Client: The target is nucleoside 2-deoxyribosyltransferase from Pseudomonadota: MRRIYLAGPMTGLPQLNFPAFHAEAARLRALGYDVVNPAELNPNPNTSWQTCMRVDIRELVTCDAVAMLPGWTSSHGATLEHACAVQCGMEVVLASNILSPRQELGAERAEVCHA

The starting binder is: MEALEKLSPVMQKIIEKAAKRLRESGLPQTSRNLILMLFEAAEEVDEEDQDIAFKELAENFDIIIEALKEALEKS

Consultant: All structures and binding outcomes here are predictions from a modeled interface, not measurements.

Client: Does S31D/D51G/F61K sacrifice binding strength?

Consultant: Yes, predicted strength falls sharply, and the variant has no reliable placement on the target. In the parent sequence, Ser31 hydrogen-bonds to the backbone of target Gln87, Asp51 grazes target Gln50, and Phe61 rests against target Leu80, Ala83, Cys84 and Gln87. A charged lysine probably suits that largely nonpolar patch poorly, but any of the mutations could contribute.

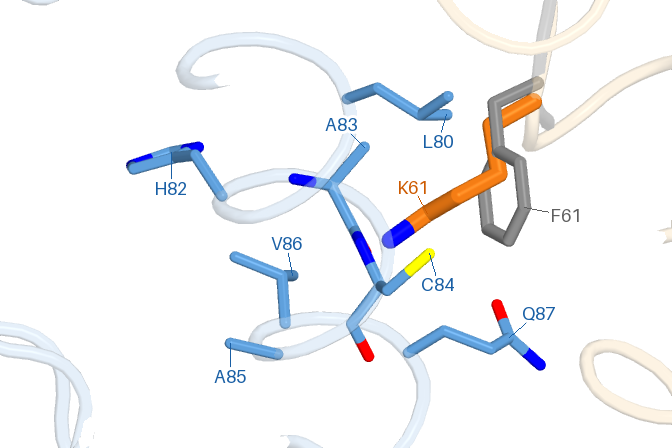
F61K is overlaid on the parent's pose near target Leu80, Ala83, Cys84 and Gln87, with the old side chain gray, the new one orange and target residues blue. These views use one predicted model apiece and draw its polar contacts as dashes; the description keeps to bonds found in a majority of the models.

Client: Does E5D/D51P/A58F represent an improvement in binding?

Consultant: Yes, a predicted improvement, and it becomes the parent sequence. In the binder's fourth helix, Ala58 only brushes target His76 and Leu80, whereas Phe58 lies against target His76 and Thr79. Binder position 5 stays off the interface, and 51 still grazes target Gln50. Binder Arg32 also gains a hydrogen bond to the backbone of target Cys63. The larger ring plausibly fills empty space, though its share cannot be separated from the others.

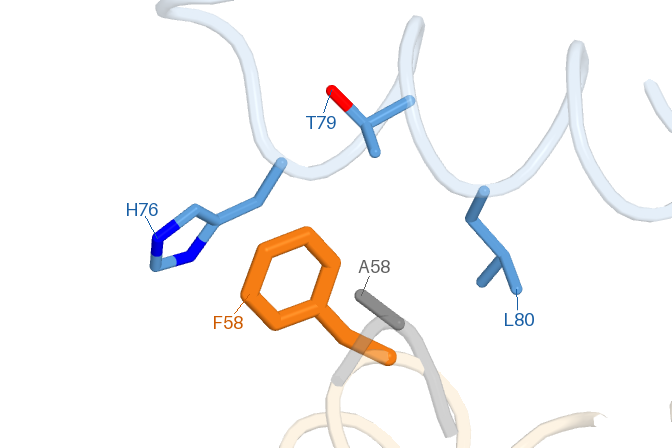
A58F is shown with target His76, Thr79 and Leu80.

Client: Judge F39L: does binding drop?

Consultant: No, predicted binding climbs, so Leu39 joins the parent sequence. In the binder's third helix, Phe39 touches target Ile57, Leu80 and Cys84; leucine keeps Ile57 and reaches Arg58 instead. Binder Glu43 gains a salt bridge to target Arg58, and the backbone of binder Pro51 hydrogen-bonds to target Gln50. A few contacts disappear, but the smaller side chain may let the helices settle more comfortably.

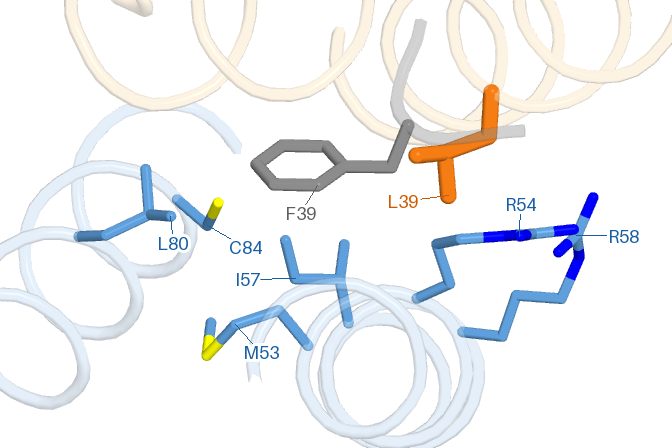
F39L is shown with target Ile57, Arg58, Leu80 and Cys84.

Client: Would L36R be a gain or a loss?

Consultant: A large predicted loss. Binder Leu36, in the third helix, lies against target Arg58 and Val61, and arginine retains only Val61. It likely trades a snug nonpolar fit for a positive charge beside the target's own arginine.

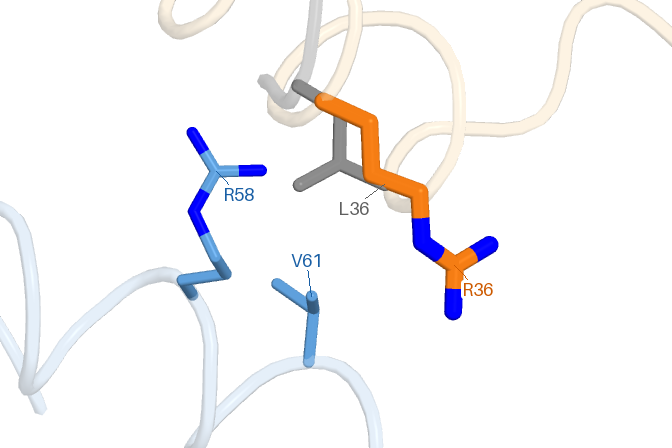
L36R is shown with target Arg58 and Val61.

Client: Any binding penalty from L36Y/E40I/D62H?

Consultant: Yes, a heavy predicted penalty, with no dependable pose from which to read new contacts. The variant replaces the binder leucine that meets target Arg58 and Val61, a glutamate skimming target Arg58, and an aspartate skimming target Ala83 and Gln87. This combination alone cannot show which matters most.

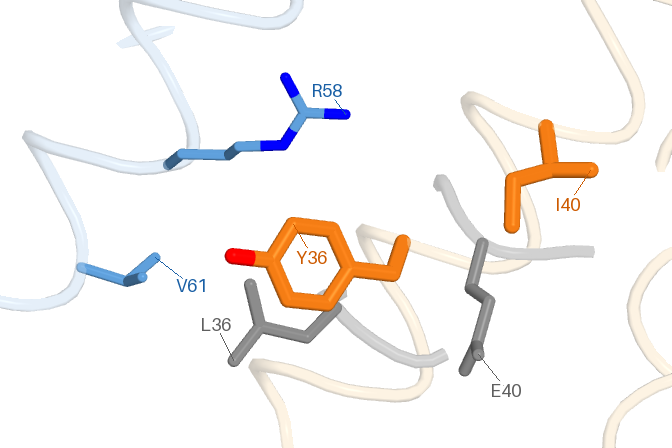
L36Y and E40I are shown with target Arg58 and Val61.

Client: Does E40D/E43D/Q50H give up binding strength?

Consultant: Yes, a great deal in the prediction. Yet binder Asp40 gains a salt bridge to target Arg58, and Asp43 keeps the bridges to target Arg54 and Arg58. Binder position 43 does lose its close packing with target Arg54, and His50 lacks the light target contacts of the glutamine it replaces. Shorter acids may pull the helix out of position, though the histidine could also be responsible.

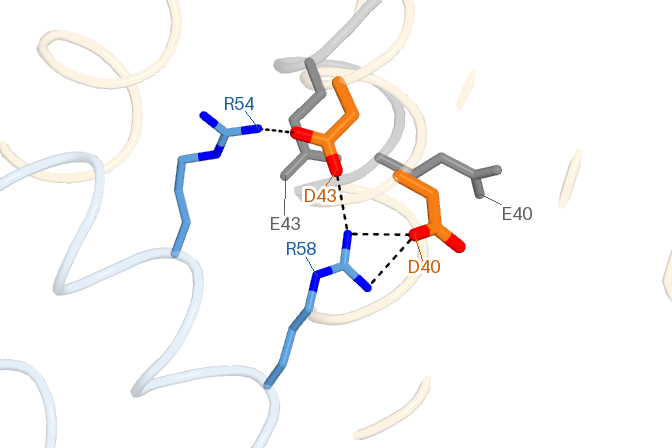
E43D and E40D are shown with target Arg54 and Arg58.

Client: Is F58M an improvement?

Consultant: No, a predicted regression. By now binder Phe58 sits among target Trp49, Met53, Ile57 and Leu80, with a backbone hydrogen bond to target His76. Methionine touches Trp49, His76 and Leu80 but gives up Met53, Ile57 and that bond. A flexible chain seems to fill this hydrophobic area less well than a broad ring.

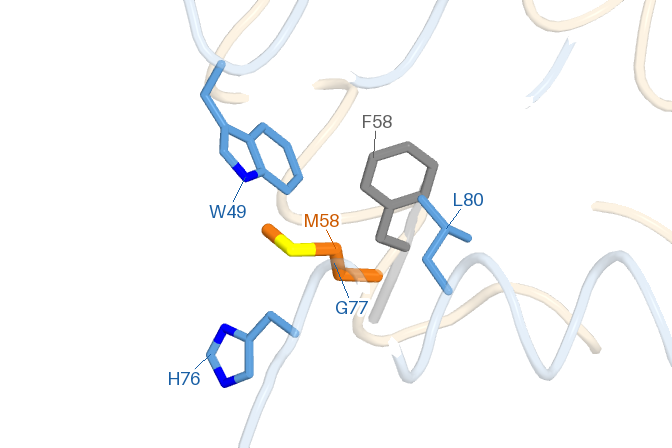
F58M is shown with target Trp49, His76 and Leu80, with the old binder overlaid on the new pose.

Client: How about L36E: does binding drop?

Consultant: Yes, it drops steeply in the model. Binder Glu36 forms a salt bridge with target Arg58 but gives up leucine's packing against that residue and Val61. Binder Leu39 also loses target Ile57. With both charges faring badly here, the nonpolar fit appears more valuable than charge pairing.

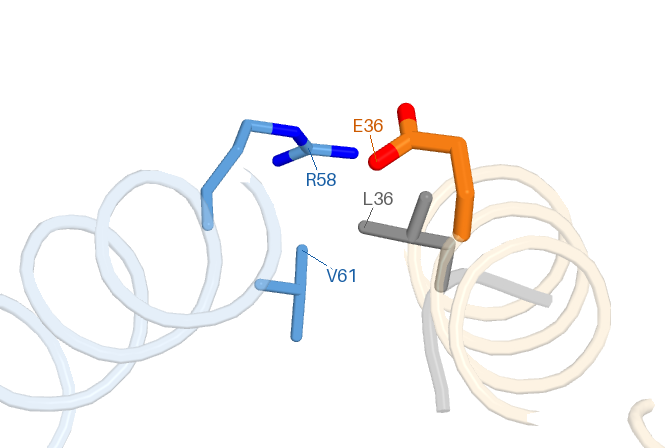
L36E is shown with target Arg58 and Val61.

Client: Would F54S be a gain or a loss for binding?

Consultant: A loss, and the model makes it a large one. Binder Phe54, in the fourth helix, rests against target Gln50 and Arg54. Serine hydrogen-bonds to Gln50 and touches target Trp49, but loses Arg54. A small polar group probably cannot replace the surface a ring lays against those long side chains.

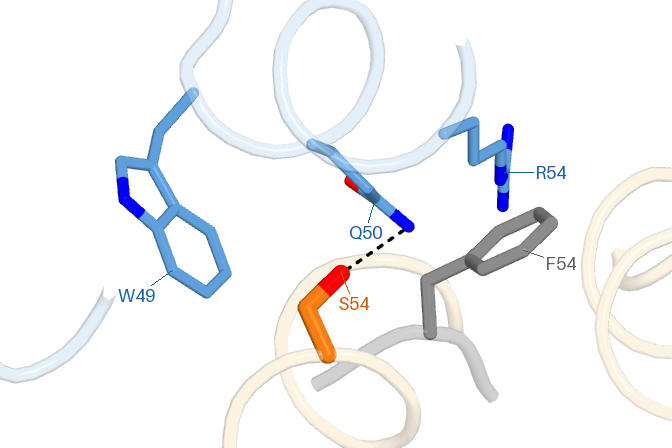
F54S is shown with target Trp49, Gln50 and Arg54.

Client: Any penalty from F54R?

Consultant: Yes, a severe one is predicted. The binder's new arginine touches target Trp49 in place of Gln50 and Arg54, while binder Ile35 loses target Val61. Since small serine and long arginine both fall short, size alone seems insufficient, and the ring's flat, nonpolar face probably matters.

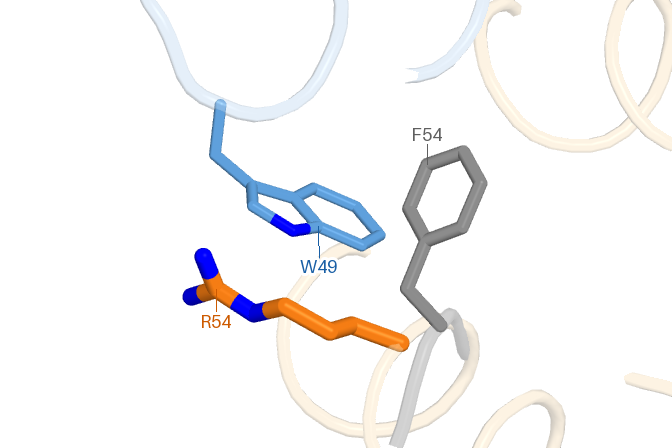
F54R is shown with target Trp49, with the old binder overlaid on the new pose.

Client: Does L39V sacrifice strength?

Consultant: Yes, much of the predicted strength. Binder Val39 touches target Arg54 rather than Ile57 and Arg58, and binder Phe58 loses target Ile57 too. Valine is shorter and less suited to helices. With phenylalanine also behind leucine, the site seems to favor an intermediate reach.

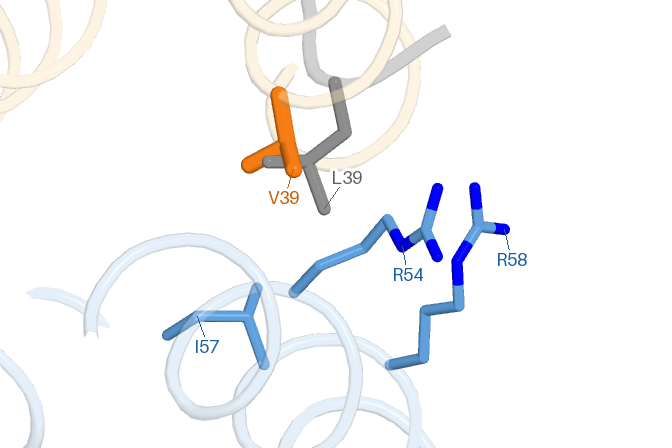
L39V is shown with target Arg54, Ile57 and Arg58.

Client: Does L36Y on its own improve binding?

Consultant: No, it is a major predicted regression. Binder Tyr36 only skims target Arg58 and loses Val61, despite a new salt bridge from binder Glu40 to Arg58. The ring probably fits poorly where leucine nestles. This mutation could therefore account for the L36Y/E40I/D62H result, although that does not clear its companions.

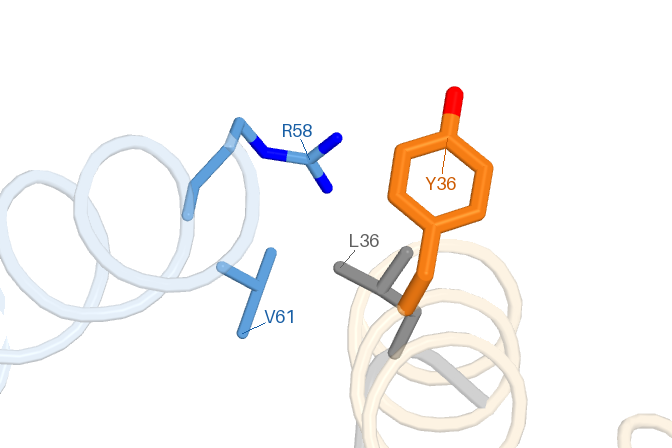
L36Y is shown with target Arg58 and Val61.

Client: Judge I65Q: does binding drop?

Consultant: Yes, predicted binding drops a long way. Binder Ile65, in the fourth helix, leans against target Gln87, and glutamine swaps that packing for a hydrogen bond. Binder Phe61 also loses target Ala83. The bond may offer little because water can satisfy both amides anyway.

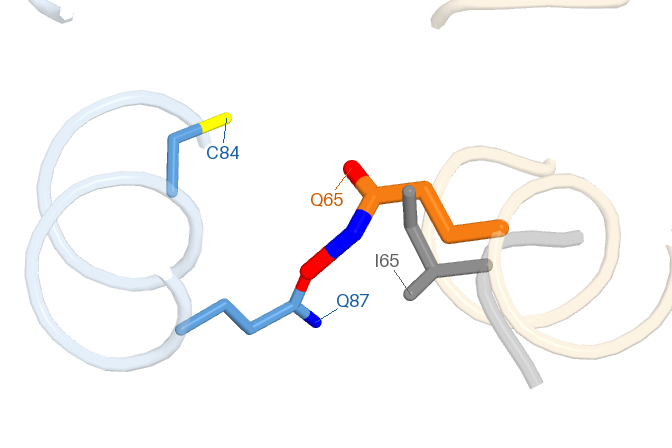
I65Q is shown with target Cys84 and Gln87.

Client: Is M37I a gain or a loss?

Consultant: A predicted gain, and it enters the parent sequence. Neither methionine nor isoleucine at this position in the binder's third helix makes lasting contact with the target, so the contacts do not explain it. An effect on the binder's own packing is possible.

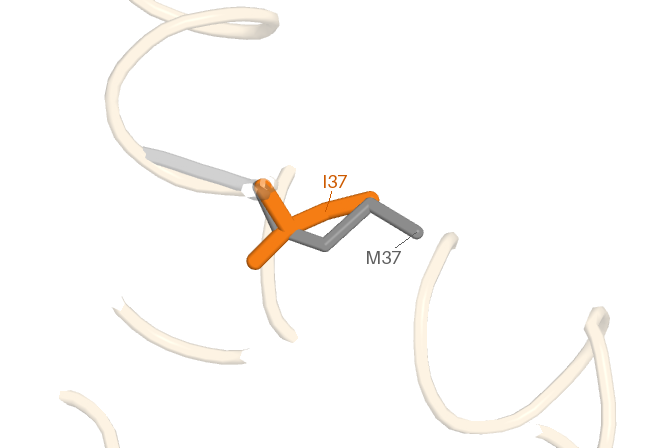
M37I is shown with no target residue close enough to draw.

Client: Any binding penalty from F61H?

Consultant: Yes, a large one in the model. Binder Phe61 covers target Leu80, Ala83 and Cys84, while histidine keeps only Leu80. Binder Ile35 loses target Cys84 as well. A smaller, more polar ring seems a poor match for this nonpolar patch, consistent with the earlier variant carrying lysine here.

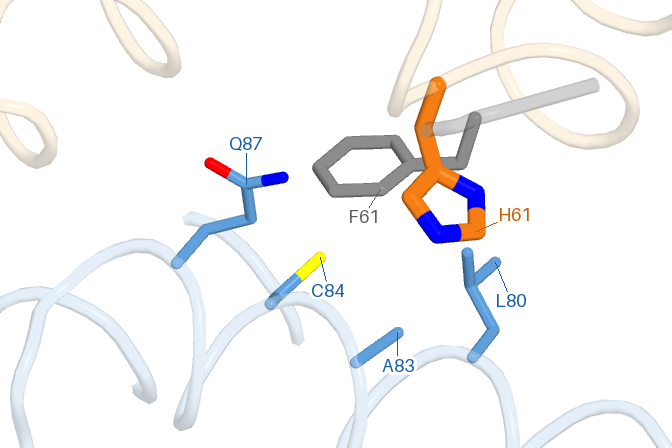
F61H is shown with target Leu80, Ala83, Cys84 and Gln87.

Client: Does R32S/K55R/D62F sacrifice binding strength?

Consultant: Yes, predicted strength is far lower. Binder Arg32 hydrogen-bonds to the backbone of target Val61 and Cys63 and lies against Val61 and Cys88; serine only brushes those last residues. Binder Arg55 meets target Gln50 more fully than lysine does. Binder Phe62 trades aspartate's hydrogen bond with target Gln87 for packing against Leu80, Ala83, Cys84 and Gln87. The lost arginine anchor may outweigh these additions, but no variant isolates it.

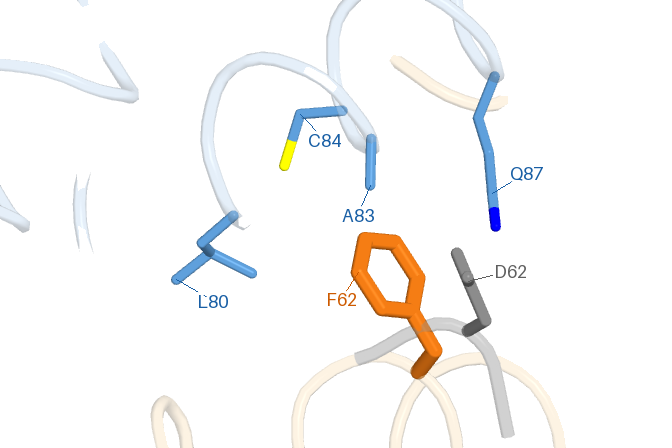
D62F is shown with target Leu80, Ala83, Cys84 and Gln87.

Client: Does I35L represent an improvement?

Consultant: No, a large predicted regression. Binder Ile35, in the third helix, touches target Val61 and Cys84. Leucine keeps Val61 but shifts from Cys84 to Ile57, and binder Ser31 loses its packing with target Gln87. The side chains are isomers, so branching, rather than size, probably decides the fit.

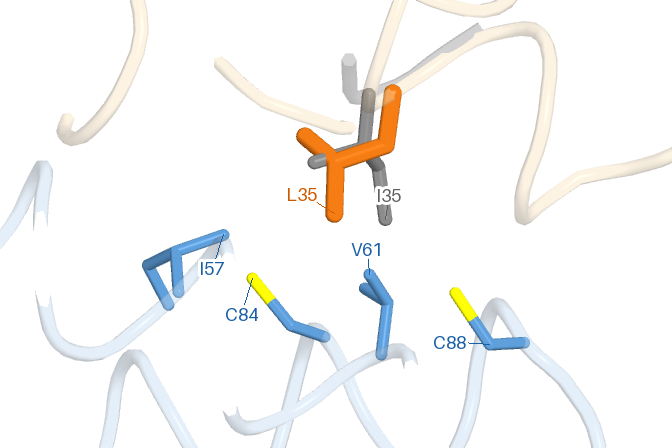
I35L is shown with target Ile57, Val61, Cys84 and Cys88.

Client: Which design comes out best overall?

Consultant: The one carrying E5D/M37I/F39L/D51P/A58F, which has a confidently modeled interface and is predicted to bind far better than the start: MEALDKLSPVMQKIIEKAAKRLRESGLPQTSRNLILILLEAAEEVDEEDQPIAFKELFENFDIIIEALKEALEKS

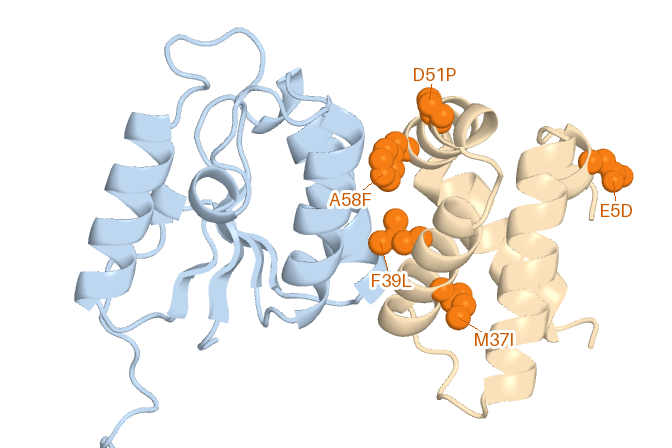
The final complex shows the target in pale blue and the binder in pale orange, with side chains that differ from the start as orange spheres.

Client: What does this target want from a binder?

Consultant: The predictions favor closely fitted hydrophobic side chains on the binder's third and fourth helices. The third supplies Ile35, Leu36 and Leu39 against target Ile57, Arg58, Val61 and Cys84. The fourth supplies Phe54 against target Gln50 and Arg54, Phe58 across target Trp49, Met53, Ile57 and Leu80, Phe61 over target Leu80, Ala83 and Cys84, and Ile65 against target Gln87. Binder Ile37 is favored too, without touching the target.

Polar contacts surround this core, though their individual worth is untested. Binder Arg32 reaches the backbone of target Val61 and Cys63, binder Glu43 pairs with target Arg54 and Arg58, and the backbone of binder Pro51 bonds to target Gln50. Binder Ser31, Asp62 and Lys69 hydrogen-bond to target Gln87.

The predictions argue against charged or polar replacements in the core, even ones that add a salt bridge or hydrogen bond. They also disfavor tyrosine at binder position 36 and seemingly conservative swaps, such as leucine at 35, valine at 39 or methionine at 58.